A binder for this site on a MarR family DNA-binding transcriptional regulator from Alteromonadaceae faced a mixed chemical problem: exposed hydrophobic side chains lay among charged and polar ones on a largely helical surface. Covering the former meant also satisfying any of the latter that lost their water. All structures and binding outcomes here were computed predictions, and none was measured experimentally.

The target sequence was: MSSLTHSMQLILTLVKTQGQVLKPLESTLSVHGISFTEWLVMHRLYQSSDHTIKRVSLADAIGVTASGVTRLLLPMEKVGWVERVTNARDARVSLVRLTSGGLEAYQQATNSIEHAANRVTNMMNQQQVEQCMGLLSSLHLSAIDAAQLS

The starting binder, a nanobody numbered sequentially along its chain, was: QVQLVESGGGLVQAGGSLRLSCAASGRTSDIYAMGWFRQAPGKEREFVAAIQWIGGNTYYADSVKGRFTISRDNAKNTVYLQMNSLKPEDTAVYYCAAESWLGNPFRPEYYDYWGQGTQVTVSS

Structure prediction before any mutation:
Amino acid sequence: MSSLTHSMQLILTLVKTQGQVLKPLESTLSVHGISFTEWLVMHRLYQSSDHTIKRVSLADAIGVTASGVTRLLLPMEKVGWVERVTNARDARVSLVRLTSGGLEAYQQATNSIEHAANRVTNMMNQQQVEQCMGLLSSLHLSAIDAAQLS
Amino acid sequence: QVQLVESGGGLVQAGGSLRLSCAASGRTSDIYAMGWFRQAPGKEREFVAAIQWIGGNTYYADSVKGRFTISRDNAKNTVYLQMNSLKPEDTAVYYCAAESWLGNPFRPEYYDYWGQGTQVTVSS
Repeated sequence: MSSLTHSMQLILTLVKTQGQVLKPLESTLSVHGISFTEWLVMHRLYQSSDHTIKRVSLADAIGVTASGVTRLLLPMEKVGWVERVTNARDARVSLVRLTSGGLEAYQQATNSIEHAANRVTNMMNQQQVEQCMGLLSSLHLSAIDAAQLS
Repeated sequence: QVQLVESGGGLVQAGGSLRLSCAASGRTSDIYAMGWFRQAPGKEREFVAAIQWIGGNTYYADSVKGRFTISRDNAKNTVYLQMNSLKPEDTAVYYCAAESWLGNPFRPEYYDYWGQGTQVTVSS
């Protein structure tokens, strides 16, 4: 007699659901030549003052390592979506900025991905979406707290 | 970009009440959460309370639970901090902040936008 706890069942459900949700989003973004992870990078930059953020803060925001964010940024820099900015007062601080070309690409892709997101949530009404976001936020905080207790 | 304007600070006797307001303008659809932090002279800025913009979850520092209430008015893009049973230890500059990305609402480094601060002084 061994069934997984409801906590483990929830975690497995999240993993499977993420995979299914990302498929239509990636498909939509591929028309723009942008991966979901690249869109996520541009979105975080767009939300920042002067569209600029520390490289380490960007890595933390999207949930990857410092080397992981560097691997993401290299091709984005080559296509002209992002650029490096150095802090003249402290060379240890590496900044990333969304370019005007990146902003345009981001905005065009965002129009398309918003439609895809609406289709993904079409079986949920607004109240259900809000409740789900609240529950996911509580799980997010609980996970952060659990990682720090170790 | 998001701009935050605070109001409602002032001088009050211990045991009294104040209500702080923080009005958000600009790209307010980007806000995931708003919160209040405070900083007393010679101390680090500390978390007071936060509210999710969507979903409505609220979070409080242990030192203010039961005395402070955070709320929002969606029509006005405004958050309020109702502070009751004020103590001299609550004396600080209170800052409104907005988080545009799901992170850790208890930590100031996860907030992208900040207000100018409003002084709250609680006399004994």

Mutations were always in the binder, and each variant was built on and compared with the running best, initially this nanobody.

R27Y+S100T altered Arg27 in CDR1, which packed against and hydrogen-bonded to target Tyr46, and Ser100 in CDR3, which lay against target Gln47 and bonded to it through the backbone. When the pair was introduced, predicted binding held about steady, and the running best stayed. Tyr27 only grazed Tyr46, while Thr100 kept the serine's contacts. Either the Tyr46 bonds mattered little or the threonine offset their loss.

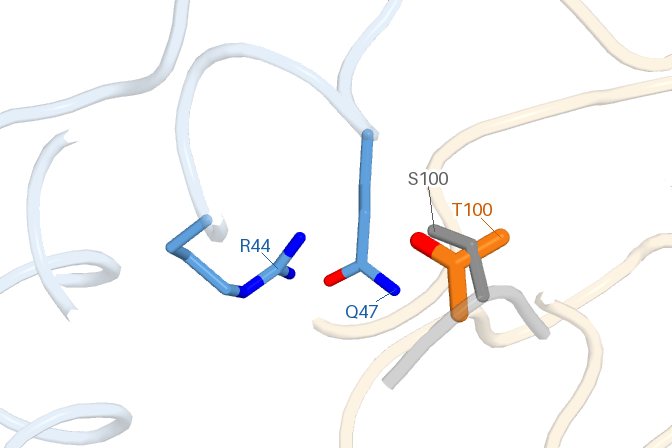
S100T beside target Arg44 and Gln47, with the old side chain gray, the new one orange and target residues blue. Only one of the repeated predictions is pictured each time, with dashes for its possible hydrogen bonds; the text goes by what most predictions agree on, which may be fewer bonds.

G55K+F106H changed Gly55 in CDR2, which skimmed target Glu130, and Phe106 in CDR3, which rested on target Leu141. With these mutations, predicted affinity fell sharply. No reliable binding pose emerged, so the cause was unclear; lysine may have crowded the glycine's space, or histidine may have been too polar for the leucine.

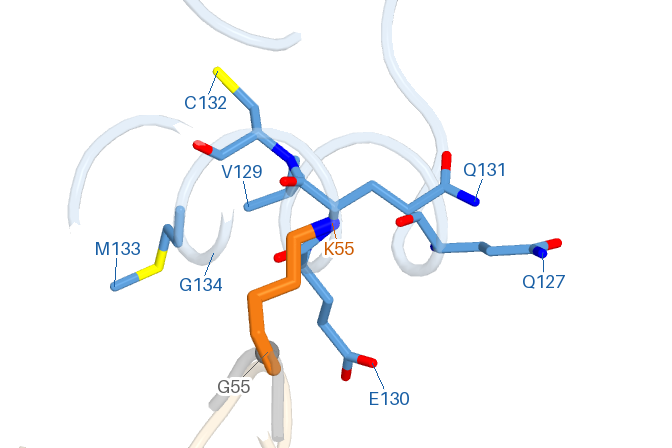
G55K, overlaid on the earlier design's pose, near target Glu130, Met133 and Gly134.

S100V+P105I replaced two CDR3 residues, Ser100 against target Gln47 and Pro105 against target Leu141. The modelled interface was much more stable, and this became the running best. Both new residues kept the same partners, although binder Gly103 lost its backbone hydrogen bond to target His140. Branched hydrophobic side chains may have filled these places better, but neither mutation could be credited alone.

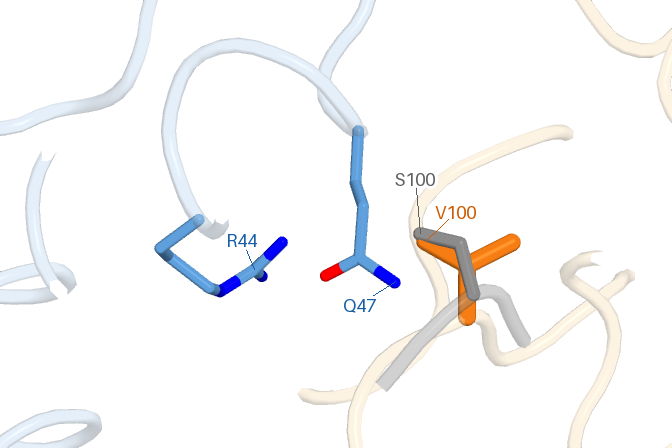
S100V beside target Arg44 and Gln47.

W101T+I105F exchanged Trp101 in CDR3, nestled among target Leu40, His43, Arg44, Ala61 and Ile62, and Ile105, on target Leu141. Under these mutations, predicted binding was far worse, with no dependable pose. Threonine probably could not fill the indole's space, though the bulkier Phe105 may also have interfered.

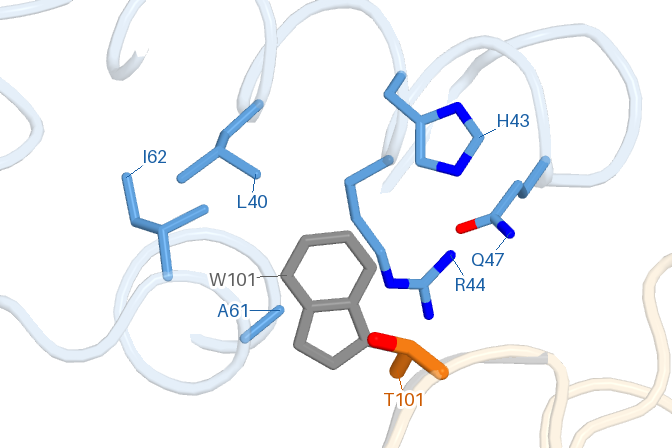
W101T amid target Leu40, His43, Arg44, Gln47, Ala61 and Ile62.

F106D was examined at a phenylalanine that now only brushed target Leu141. Predicted binding was diminished by it. Asp106 made no lasting target contact. A carboxylate probably suited this hydrophobic edge poorly, and the ring may also have supported the CDR3 loop.

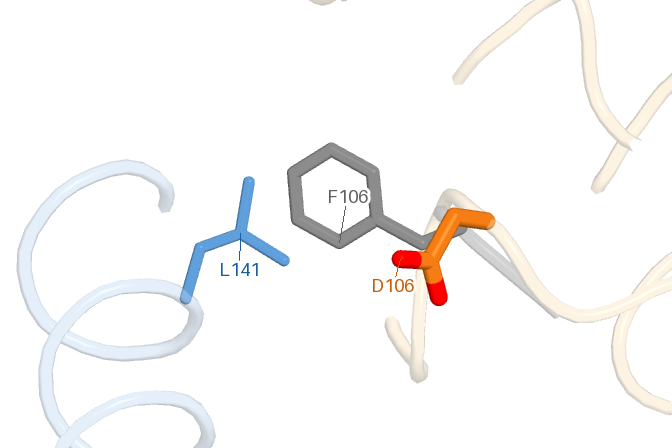
F106D near target Leu141.

G103L+D112N changed two CDR3 residues: Gly103, lightly touching target His140, Leu141 and Ile144, and Asp112, salt-bridged to target Arg44. When both were introduced, predicted binding declined steeply, and the binder could not be placed with confidence. Leucine may have distorted a turn that needed glycine, and neutral asparagine could not form a salt bridge; either might have sufficed.

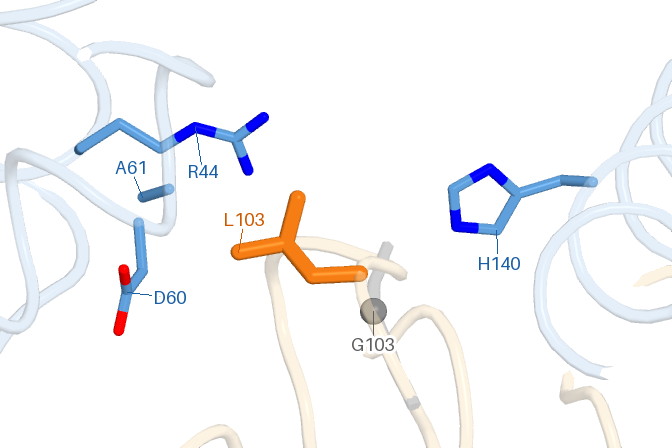
G103L with target Arg44, Asp60, Ala61 and His140.

Q52Y+E99K replaced Gln52 in CDR2, which grazed target Ser137 and Leu141, and Glu99 in CDR3, which had no stable target contact. With this pair, predicted affinity fell. Tyr52 packed against both target residues, and Lys99 stayed out of contact. Elsewhere, binder Trp101 reached target Gln47 and binder Tyr113 bonded to the backbone of target Ser49, but binder Tyr110 lost its hydrogen bond to target Asp60. The ring or the charge reversal may have shifted CDR3.

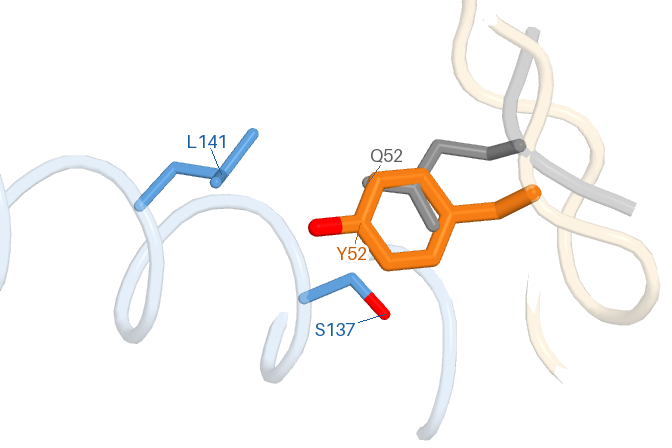
Q52Y beside target Ser137 and Leu141.

Y59R altered a CDR2 tyrosine that lay against target Leu141. The modelled interface was much more stable, making this the running best. Arg59 still packed on Leu141 and added a salt bridge to target Asp145, probably because arginine offered both a hydrocarbon stem and a charged tip. Binder Gln52 also settled onto Ser137 and Leu141, bonding to the Ser137 backbone, while binder Ile54 left target Glu130.

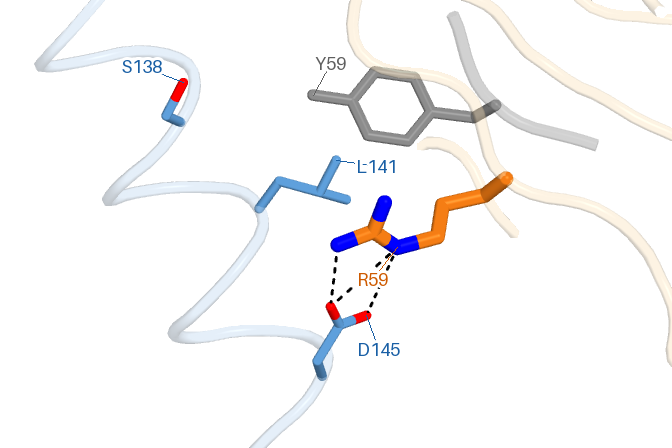
Y59R with target Ser138, Leu141 and Asp145.

Q52Y+Y111A changed Gln52, with its new hold on target Ser137 and Leu141, and Tyr111 in CDR3, which made no persistent target contact. Under this pair, predicted binding was far worse. Tyr52 kept only Leu141, and Ala111 remained out of contact. Binder Ile105 and Phe106 slipped off target Leu141 and Gln148, respectively. Besides the lost hydrogen bond, removing the Tyr111 ring may have loosened the loop.

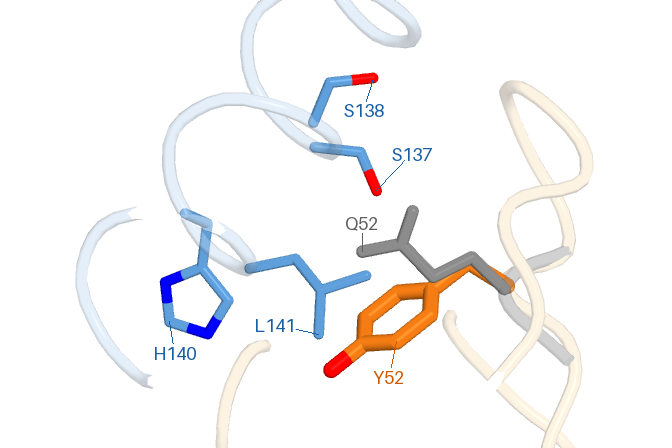
Q52Y with target Ser137, Ser138, His140 and Leu141.

Q52L+L102V was examined at Gln52, bonded to the target Ser137 backbone, and Leu102 in CDR3, resting on target His140. Predicted binding was greatly diminished. Leu52 packed against Ser137 and Leu141 but could not hydrogen-bond, and the shorter Val102 still met His140. Binder Tyr32 gained contact with His140, while binder Asn104 lost target Ile144. Packing alone seemed a poor substitute for the glutamine's amide, though the valine may have shared the cost.

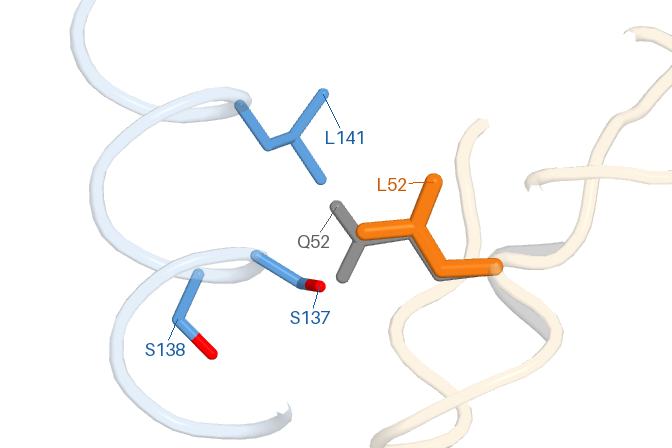
Q52L beside target Ser137, Ser138 and Leu141.

Q52Y+R59Y replaced Gln52, bonded to target Ser137, and Arg59, paired with target Asp145. When both were introduced, predicted binding declined. The tyrosines preserved the local packing, but both polar links disappeared, a likely reason for the decline. Binder Ile54 regained target Glu130, while binder Asn57 lost target Leu141 and binder Phe106 lost target Ile144 and Gln148.

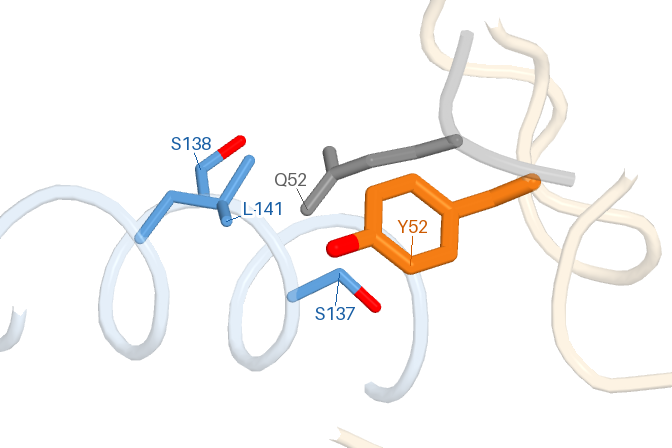
Q52Y with target Ser137, Ser138 and Leu141.

I105N changed the isoleucine lying against target Leu141. With it, predicted affinity fell sharply. Asn105 scarcely reached the leucine, binder Gln52 lost its hold on target Ser137, and binder Asn57 left Leu141. A polar amide apparently could not replace hydrophobic packing that also steadied CDR2.

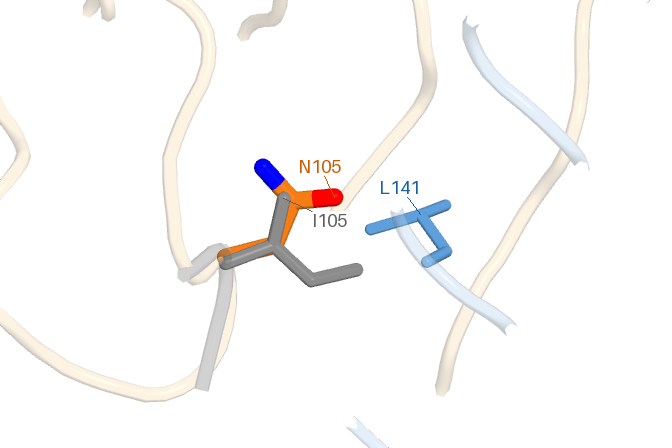
I105N beside target Leu141.

Y32M+I54Y altered Tyr32 in CDR1, which had no consistent target contact, and Ile54 in CDR2, which sat on target Met133. The modelled interface was more stable, and this became the running best. Met32 brushed target Met133 and Ser137, and Tyr54 packed against Met133. Binder Arg27 lost its bond to the target Tyr46 backbone, and binder Asn57 and Phe106 lost target Leu141 and Gln148, respectively. Better coverage of Met133 may have outweighed these losses, though the two mutations were not separated.

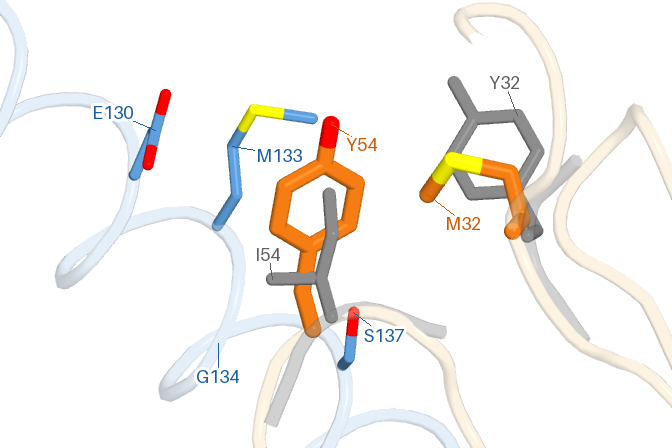
I54Y and Y32M near target Glu130, Met133, Gly134 and Ser137.

N57D changed a CDR2 asparagine hydrogen-bonded to target Ser138. Under it, predicted binding was essentially unaffected, and the running best stayed. Asp57 kept the bond and added packing against Ser138, while binder Tyr54 reached target Glu130. The serine hydroxyl seemed to accept either partner.

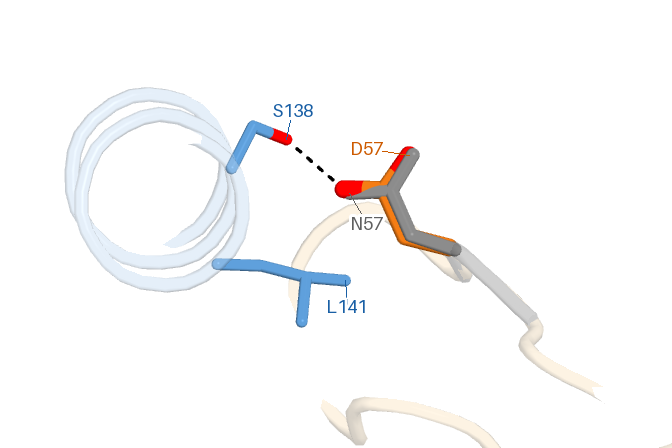
N57D beside target Ser138 and Leu141.

R59Y+I105P was examined at Arg59 and Ile105, both against target Leu141, with the arginine also bridging to target Asp145. Predicted binding was diminished. Both restored residues still met Leu141, but the salt bridge was gone. Binder Tyr54 and Leu102 gained target Glu130 and Ser137, while binder Gln52, Phe106 and Tyr110 lost target Leu141, Ile144 and Asp60, respectively. The missing charge pair probably contributed, leaving the proline's share uncertain.

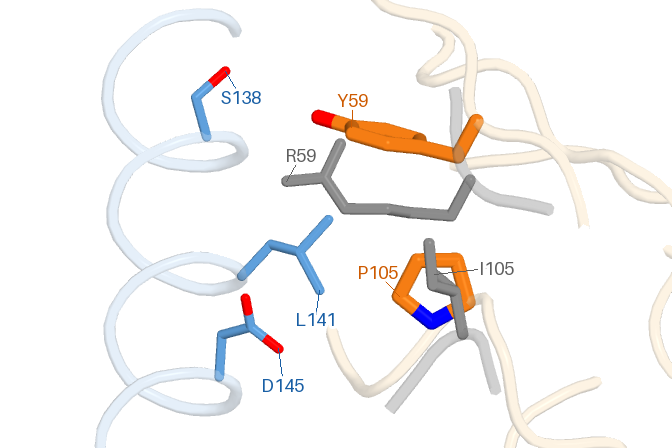
R59Y and I105P with target Ser138, Leu141 and Asp145.

The best design overall carried Y32M+I54Y+Y59R+S100V+P105I. It had a confidently modelled interface and was predicted to bind far better than the start.

Its sequence was: QVQLVESGGGLVQAGGSLRLSCAASGRTSDIMAMGWFRQAPGKEREFVAAIQWYGGNTRYADSVKGRFTISRDNAKNTVYLQMNSLKPEDTAVYYCAAEVWLGNIFRPEYYDYWGQGTQVTVSS

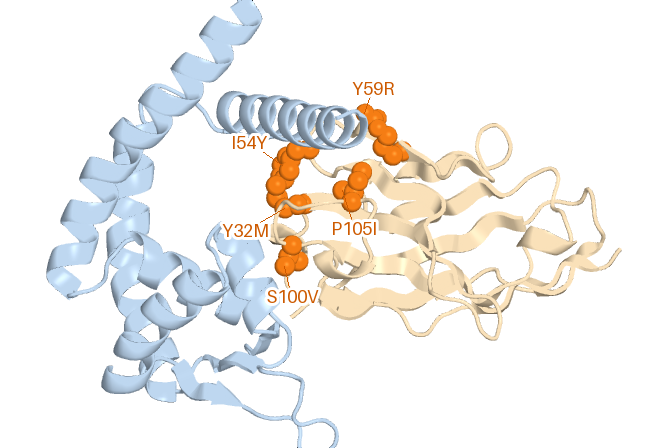
The final complex, with the target pale blue, the binder pale orange and side chains differing from the start as orange spheres.

The predictions favored hydrophobic cover over target Leu141, bordered by matched polar groups. Single mutations gave the clearest support: binder Arg59 reaching target Asp145, and nonpolar Ile105 and Phe106 around Leu141. They also favored binder Gln52 bonding to the target Ser137 backbone, although it was only ever replaced alongside another residue. Binder position 57 accepted asparagine or aspartate opposite target Ser138.

Paired mutations supported, less directly, binder Val100 against target Gln47 and binder Tyr54 with Met32 near target Met133. They argued for keeping the binder's large Trp101 among target Leu40, Arg44 and Ala61, its Gly103 and Leu102 beside target His140, and its acidic Asp112 opposite Arg44. The changes to avoid, by these predictions, were polar residues at binder positions 105 and 106, loss of either salt bridge, and trading a hydrogen bond at position 52 for packing alone.